# Mutating a minibinder against an Aurantiacibacter heme-binding protein

The starting design, a 64-residue minibinder, lay along an exposed strand and the neighbouring helix of a heme-binding protein from Aurantiacibacter. Every structure and outcome described here was computed, and nothing was measured in the laboratory.

Target sequence: MAERTFTDEQLALVLQASRDFAFEQIAQGMPVLPFACVVKPDGEMGFTRFAEPGTDKTPDEVLALTHSEVAKEAASGGLIAAAIISAVKLDQPDDGMDDAIRIQVEAPGFARHFLAYYSVGDAEGGSIPLQAGRLVPFDADPAIFDG

Starting design: SIFLRVTMSPEYLRFFLEAIKARNNKEKIQKVIKKMREKGYSEEEIKRMLKIIDALLGGNFKIQ

Predicted starting complex, target first:
């Protein structure tokens, strides 16, 4: 099997970018709709949104759209790796935090989800105070590159 | 259909994330800008970063 190009450095940056961008949207009081963080064959990385902030689509509808479009691009060879990011509320808190950002990361031969827990305080001075919790990994079945 | 896509080099993305985390702190933003200049980024590249941040975060757009 050929060596994959998705590196540990790229993974670390994808996770940092996904979490930092999601957390900043929360701190600004924006609705956090699902989005993607992608790694292209030329090594460029970045963000893609498939819905306007004011969309009438539900978060689940935006997630389904995001997943469909990212999987299509992966199948066409347009991506080395992708992360799909969504806000979730969990039944099982971690350190008293039941809010998390789920970061679904895939590349050929790699599929893991990460939960970036957080909590928020009351809005003051034009932004929402946010406390980052743990980043908890777990293995997942492929759905973007091998699905 | 894509609503918004932005891509950049990994080094530029690291500066981008520093700028986002500065959270409207003018002193911290200027430090990020200085670091980018020291690395050889053009004023056009730096302006592009700030415009992308405004677009992604839905701000009032014009900080320059």
């Amino acid at each position: 099997m050929a060596e994959r190009t998705f590196t540990d450095e790229q993974l670390a940056l994808v996770l940092q970018a996904s979490r930092d961008f999601a957390f900043e949207q929360i701190a600004q009081g924006m609705p956090v709709l699902p989005f993607a963080c992608v790694v292209k064959p030329d090594g460029e990385m970045g963000f893609t949104r498939f819905a306007e902030p004011g969309t009438d689509k539900t978060p689940d509808e935006v997630l389904a759209l995001t997943h469909s479009e990212v999987a299509k691009e992966a199948a066409s060879g347009g991506l080395i790796a992708a992360a799909i990011i969504s806000a979730v509320k969990l039944d099982q808190p971690d350190d008293g935090m039941d809010d998390a950002i789920r970061i679904q990361v895939e590349a050929p031969g790699f599929a893991r989800h990460f939960l970036a827990y957080y909590s928020v305080g009351d809005a003051e001075g034009g932004s929402i105070p946010l406390q980052a919790g743990r980043l908890v990994p777990f293995d997942a079945d492929p759905a973007i590159f091998d699905g | 259909s894509i609503f918004l896509r932005v891509t950049m080099s990994p080094e530029y993305l690291r500066f981008f994330l520093e700028a986002i985390k500065a959270r409207n702190n003018k002193e911290k933003i200027q430090k990020v800008i200085k670091k980018m200049r020291e690395k050889g980024y053009s004023e056009e590249e730096i302006k592009r970063m700030l415009k992308i941040i405004d677009a992604l975060l839905g701000g009032n757009f014009k900080i320059q």

The binder's first strand, Phe3 to Met8, formed backbone hydrogen bonds with target Met45, Phe47 and Arg49. Its first helix followed the target helix from Leu13 to Glu24, while binder Leu56 and Leu57 covered target Phe21. Each variant was made from, and compared with, the best design so far, called the parent sequence. Mutated residues always belonged to the binder, and their contact partners to the target.

## 1. Positions 8, 13 and 57

Lysine in place of Met8, with tyrosine in place of Leu13 and Leu57, altered contacts with target Leu13, Met45 and the Phe21 patch. Predicted binding was far weaker, with no reliable placement. The added polar groups may have suited these nonpolar surfaces poorly.

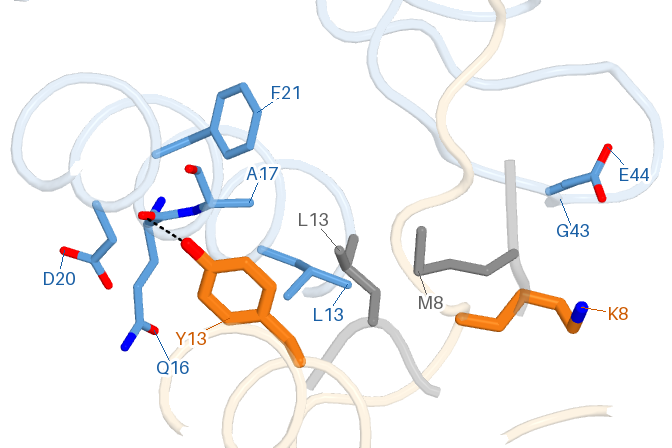
Tyrosine in place of Leu13 and lysine in place of Met8 (old side chains gray, new orange), with target Leu13, Ala17 and Glu44 (blue). Throughout, dashed lines are the polar contacts of just the one model drawn; the text counts only contacts that most of the models share.

## 2. Positions 1, 6 and 17

This variant carried lysine in place of the peripheral Ser1, alanine in place of Val6, which paired with target Phe47, and glycine in place of Leu17, which touched Gln16 and Ala17. It came out far behind in the prediction and could not be placed confidently. Glycine plausibly removed packing and loosened the helix.

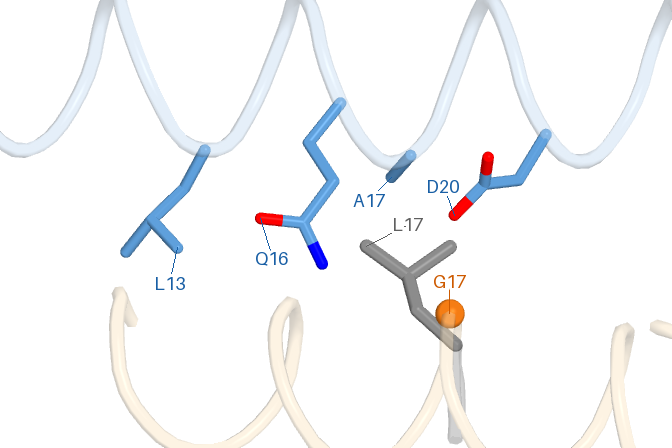
Glycine in place of Leu17, with target Gln16 and Ala17.

## 3. Positions 3, 5 and 7

Leucine stood in place of Phe3, alanine in place of Arg5 and glutamine in place of Thr7. The originals had, respectively, covered target Arg49 to Pro53, bonded to Thr48 and Glu73, and hydrogen-bonded to Glu44. The modelled interaction got weaker. Leu3 kept its backbone bond, but the polar contacts at positions 5 and 7 vanished, a likely cost.

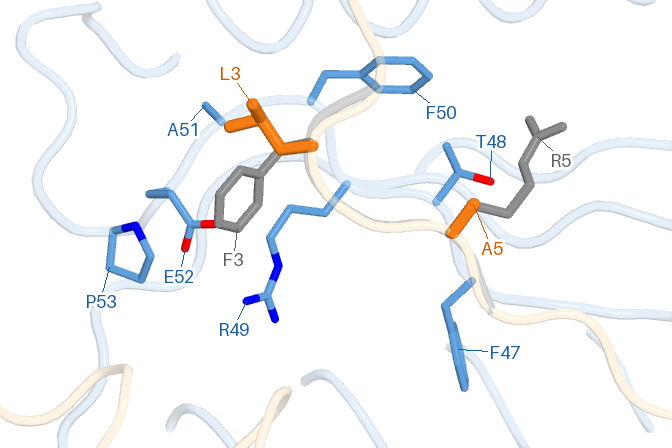
Leucine in place of Phe3 and alanine in place of Arg5, with target Phe47 to Pro53.

## 4. Positions 5, 17 and 56

Tyrosine in place of Arg5, asparagine in place of Leu17 and valine in place of Leu56 changed partners of target Glu73, Ala17 and Phe21. Together they were predicted to destabilize the complex greatly, leaving its geometry uncertain. Tyrosine's inability to form the salt bridge may have contributed.

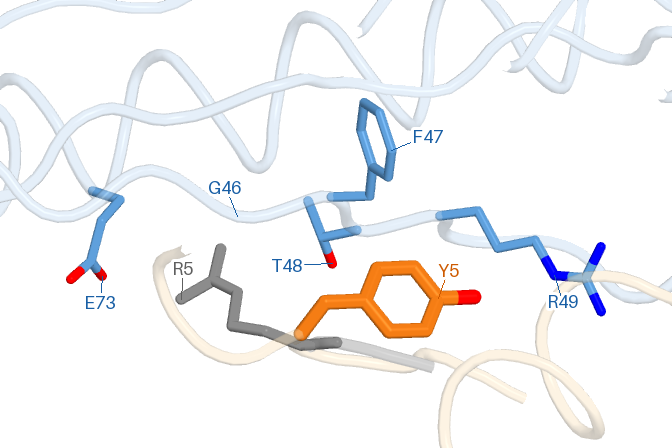
Tyrosine in place of Arg5, with target Thr48 and Glu73.

## 5. Positions 2, 13, 17 and 57

Leucine in place of Ile2 and isoleucine in place of Leu13 accompanied alanine in place of Leu17 and Leu57, affecting contacts with target Phe50, Met45, Ala17 and Phe21. Predicted binding fell sharply, and no dependable arrangement emerged. The alanines probably left nonpolar surface uncovered.

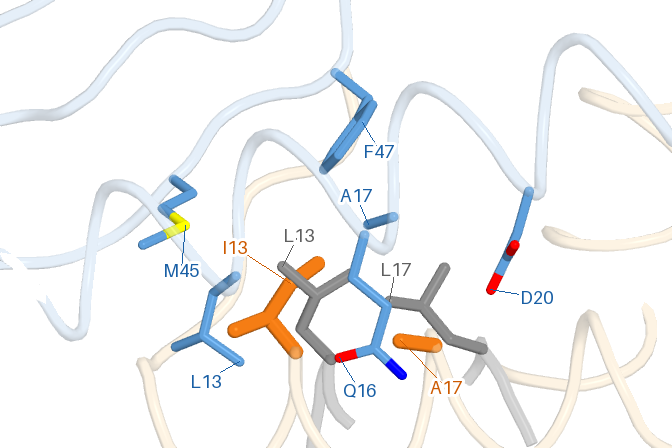
Isoleucine in place of Leu13 and alanine in place of Leu17, with target Leu13, Ala17 and Met45.

## 6. Positions 3, 5, 13 and 23

Valine in place of Phe3 and serine in place of Leu13 altered residues lying against target Phe50 and Met45. Tyrosine in place of Arg5 and histidine in place of Arg23 replaced the salt-bridge partners of Glu73 and Glu24. The modelled interaction became much weaker, without a settled pose, perhaps because packing and charge pairing suffered together.

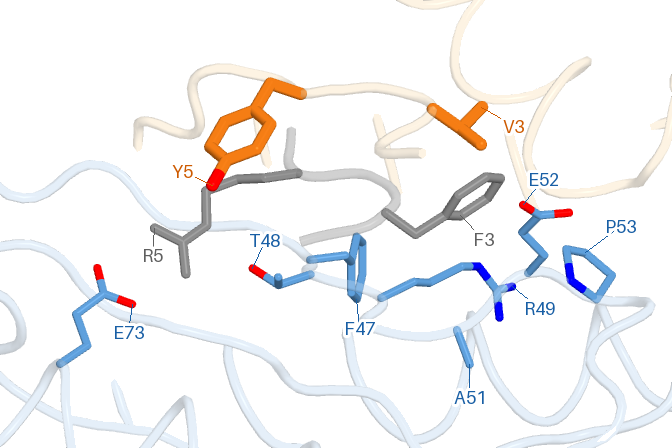
Tyrosine in place of Arg5 and valine in place of Phe3, overlaid on the parent's pose, with target Arg49, Pro53 and Glu73.

## 7. Positions 3, 9, 14 and 17

The mutations were lysine in place of Phe3, isoleucine in place of Ser9, methionine in place of Arg14 and asparagine in place of Leu17, neighbours of target Phe50, Glu44, Leu13 and Ala17. The variant trailed far behind in the prediction, its position unresolved. Asparagine, polar and a poor helix former, was one plausible cause.

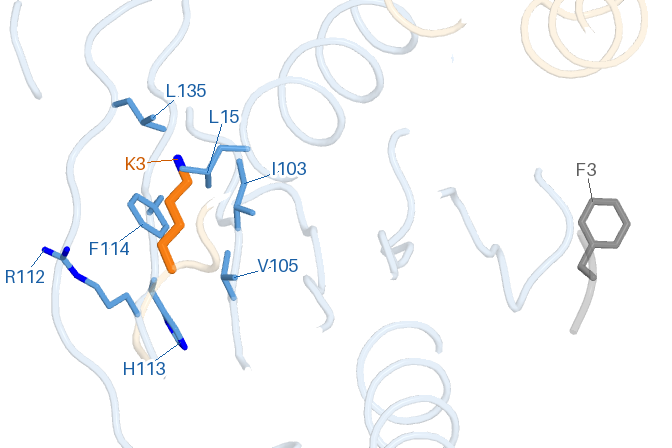
Lysine in place of Phe3, overlaid on the parent's pose, with target Ile103, Arg112 and Phe114.

## 8. Positions 5, 9, 14 and 17

Lysine in place of Arg5, alanine in place of Ser9 and Arg14, and glutamine in place of Leu17 changed residues facing target Glu73, Glu44, Leu13 and Ala17. Predicted binding was much weaker, and the pose was unreliable. Position 5 stayed positive, so lost helix packing or arginine's particular geometry may have mattered.

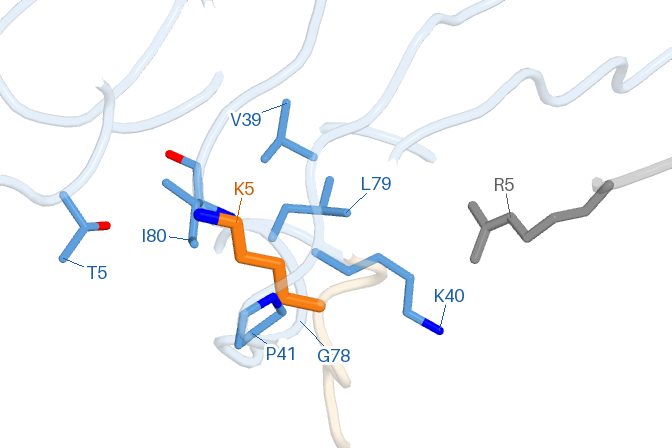
Lysine in place of Arg5, overlaid on the parent's pose, with target Val39, Lys40 and Pro41.

## 9. Positions 2, 6, 7 and 21

Valine in place of Ile2, tyrosine in place of Val6, aspartate in place of Thr7 and arginine in place of Lys21 altered partners of target Phe50, Phe47, Glu44 and Asp20. The set was predicted to destabilize the complex. Asp7 and Arg21 formed salt bridges with target Lys40 and Asp20, but Asp7 also approached Glu44, and that repulsion may have offset the gains.

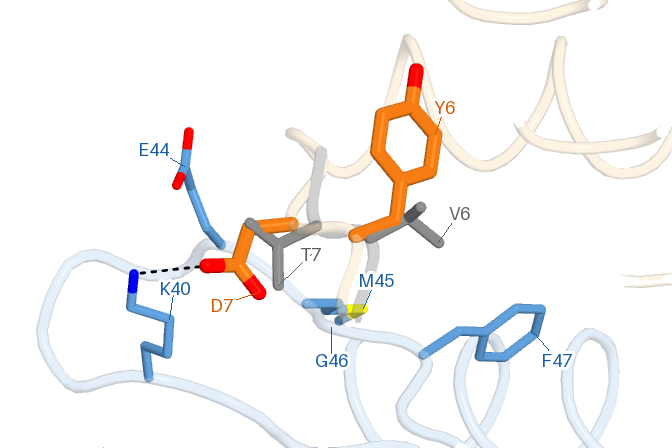
Aspartate in place of Thr7 and tyrosine in place of Val6, with target Lys40, Glu44 and Phe47.

## 10. Positions 2, 3 and 56

Asparagine in place of Ile2 and leucine in place of Phe3, both beside target Phe50, joined phenylalanine in place of Leu56, beside Phe21. The modelled interaction weakened greatly. Phe56 additionally reached target Phe47, but Asn2 shifted to Glu52 and Leu3 lost the backbone bond to Arg49, suggesting a frayed strand end.

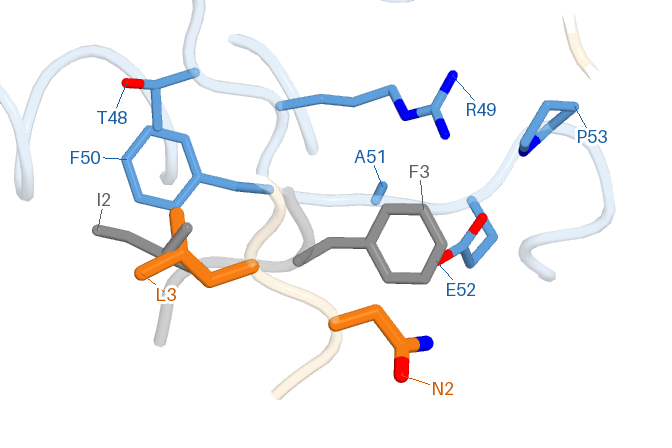
Leucine in place of Phe3 and asparagine in place of Ile2, with target Thr48 to Pro53.

## 11. Positions 3, 6, 17 and 56

Leucine in place of Phe3 and isoleucine in place of Val6 changed residues paired with the target strand; methionine in place of Leu17 and lysine in place of Leu56 changed those touching Ala17 and Phe21. Predicted binding dropped steeply, with no trustworthy placement. A charge beside target Phe21 may have been costly.

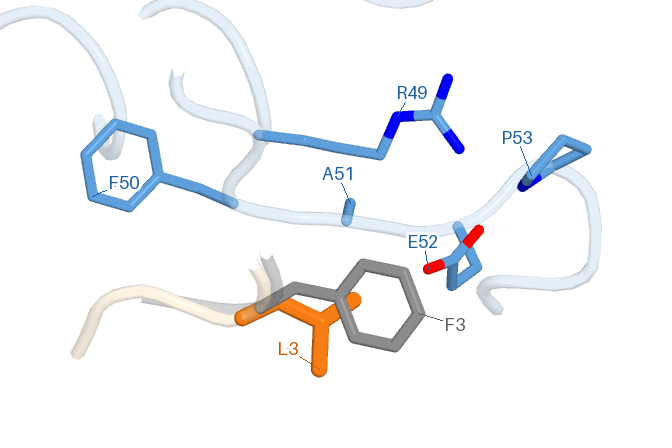
Leucine in place of Phe3, with target Arg49 to Pro53.

## 12. Positions 3, 7, 24 and 57

This variant had proline in place of Phe3, valine in place of Thr7, and phenylalanine in place of Asn24 and Leu57. Asn24 had lacked a steady partner, while the others had touched target Arg49, Glu44 and Phe21. Predicted binding was essentially unchanged. Phe24 reached target Gln28 and Phe57 added Gln25, possibly compensating for the backbone bond that proline lost and the contacts shed by binder Ile2.

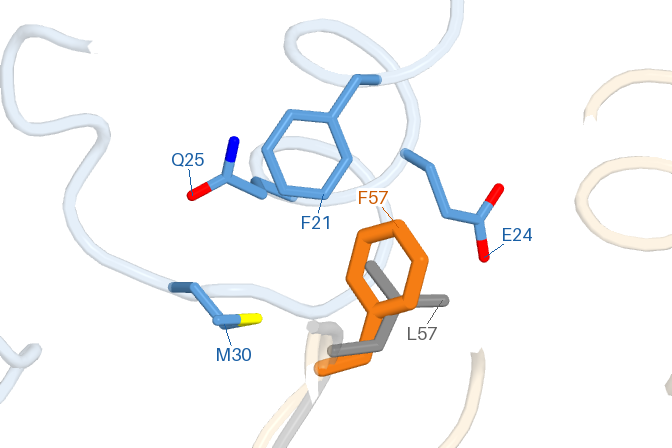
Phenylalanine in place of Leu57, with target Phe21, Glu24, Gln25 and Met30.

## 13. Positions 3, 6, 16 and 17

Leucine in place of Phe3, alanine in place of Val6, tyrosine in place of Phe16 and phenylalanine in place of Leu17 affected contacts with target Arg49, Phe47 and Ala17. The prediction put this variant far behind, without a clear pose. A ring at position 17 may have crowded the target helix.

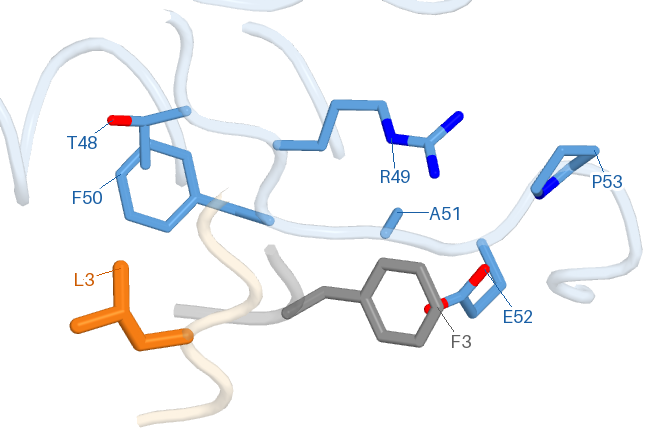
Leucine in place of Phe3, with target Thr48 to Pro53.

## 14. Positions 4, 10 and 17

Isoleucine in place of Leu4 and Leu17, with methionine in place of Pro10, changed partners of target Arg49, Ala17 and Met45. The modelled interaction held about level. Met10 added target Glu9, Gln10 and Leu13, and Ile17 touched Ala17, Asp20 and Phe47. Isoleucine apparently stood in adequately for leucine, though the extra contacts brought no evident gain.

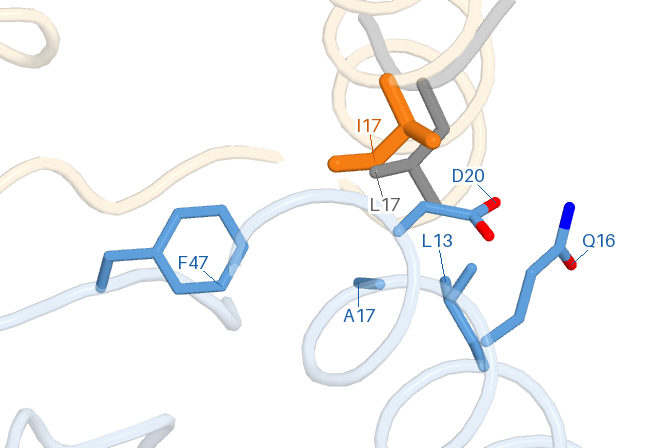
Isoleucine in place of Leu17, with target Ala17, Asp20 and Phe47.

## 15. Positions 1, 21, 23 and 57

Asparagine in place of the peripheral Ser1 came with glutamate in place of Lys21, serine in place of Arg23 and arginine in place of Leu57, which had met target Asp20, Glu24 and Phe21. Predicted binding was far weaker and the placement doubtful. The binder helix had probably lost its charge match to the acidic target helix.

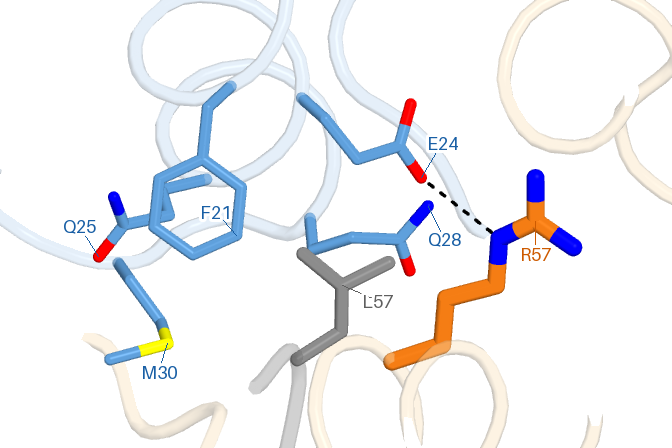
Arginine in place of Leu57, with target Phe21, Glu24 and Met30.

## 16. Positions 4, 5, 6 and 17

Asparagine in place of Leu4 and Arg5, isoleucine in place of Val6 and tyrosine in place of Leu17 altered contacts with target Phe47 to Arg49, Glu73 and Ala17. They were predicted to destabilize the complex severely, leaving no credible pose. Loss of the salt bridge and bulk at position 17 were both possible causes.

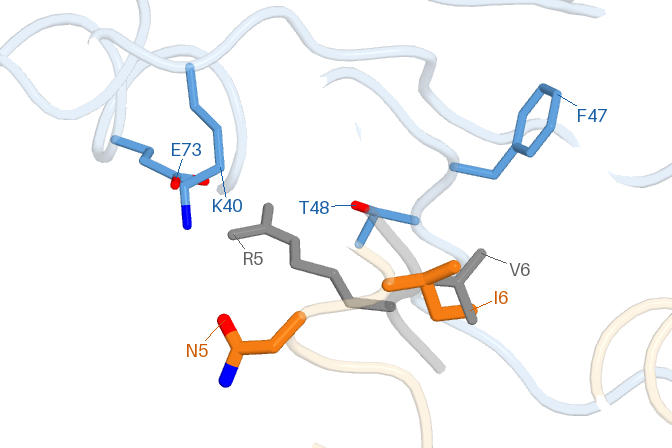
Asparagine in place of Arg5 and isoleucine in place of Val6, overlaid on the parent's pose, with target Phe47, Thr48 and Glu73.

## 17. Positions 6, 9 and 57

The parent sequence, still the starting design, received isoleucine in place of Val6, lysine in place of Ser9 and phenylalanine in place of Leu57. Val6 had paired with target Phe47, Ser9 had grazed Glu44, and Leu57 had covered Phe21, Glu24 and Met30. Predicted binding was stronger, and this variant became the parent sequence. Phe57 again added target Gln25, while binder Leu4 and Leu13 gained packing against Arg49 and Phe47. Fuller packing probably helped, although no single mutation could be credited.

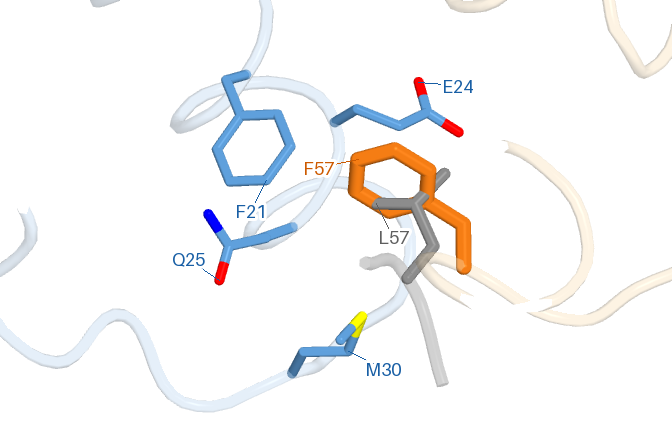
Phenylalanine in place of Leu57, with target Phe21, Glu24, Gln25 and Met30.

## 18. Positions 2, 7, 20 and 58

Proline in place of Ile2 and Gly58 accompanied valine in place of Thr7 and methionine in place of Ile20. Gly58 had no steady partner; Ile2 had touched target Thr48 and Phe50, Thr7 had bonded to Glu44, and Ile20 had met Glu24. The variant came out ahead in the prediction and was kept. Pro2 preserved the earlier contacts, Val7 lay against target Lys40 and Met45, and Met20 spanned Asp20, Phe21 and Glu24. Broader packing, or loops stiffened by proline, may have outweighed the lost hydrogen bond and binder Arg5's new proximity to the positive target Lys40.

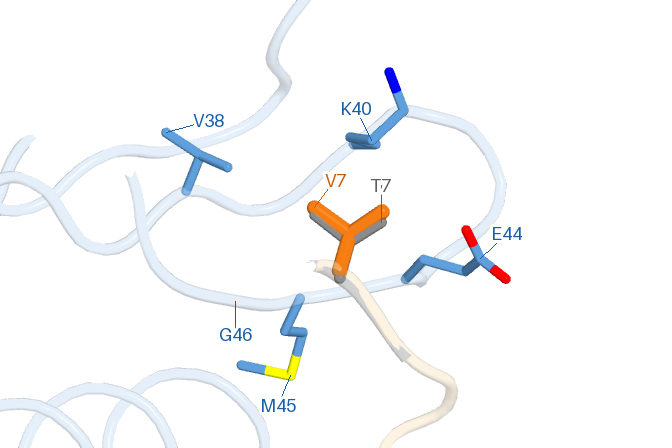
Valine in place of Thr7, with target Lys40, Glu44 and Met45.

## What the predictions favored

The best design combined the mutations of variants 17 and 18 (Pro2, Ile6, Val7, Lys9, Met20, Phe57 and Pro58). Its interface was modelled confidently, and its predicted binding was far stronger than at the start.

Final design: SPFLRIVMKPEYLRFFLEAMKARNNKEKIQKVIKKMREKGYSEEEIKRMLKIIDALFPGNFKIQ

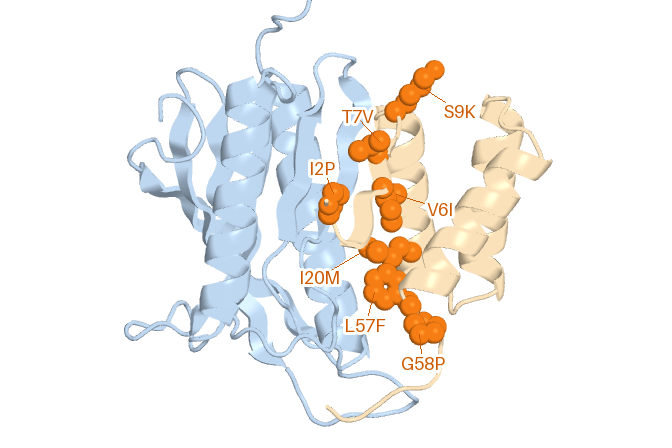
The final complex, with the target pale blue, the binder pale orange and the changed side chains as orange spheres.

The predictions favored a binder strand, positions 3 to 8, paired with target Met45 to Arg49, with arginine at position 5 reaching Glu73. On the binder helix they favored leucine at 13, leucine or isoleucine at 17, and positive residues at 21 and 23 opposite target Asp20 and Glu24. Target Phe21 was best covered by nonpolar side chains, namely binder Met20, Leu56 and Phe57.

Variants fell behind when they replaced binder Arg5, Leu13 or Leu56, put anything but leucine or isoleucine at 17, placed acids at 7 or 21, or carried alanine, arginine or tyrosine at 57. Because mutations always came in groups, these preferences remained inferences about individual positions.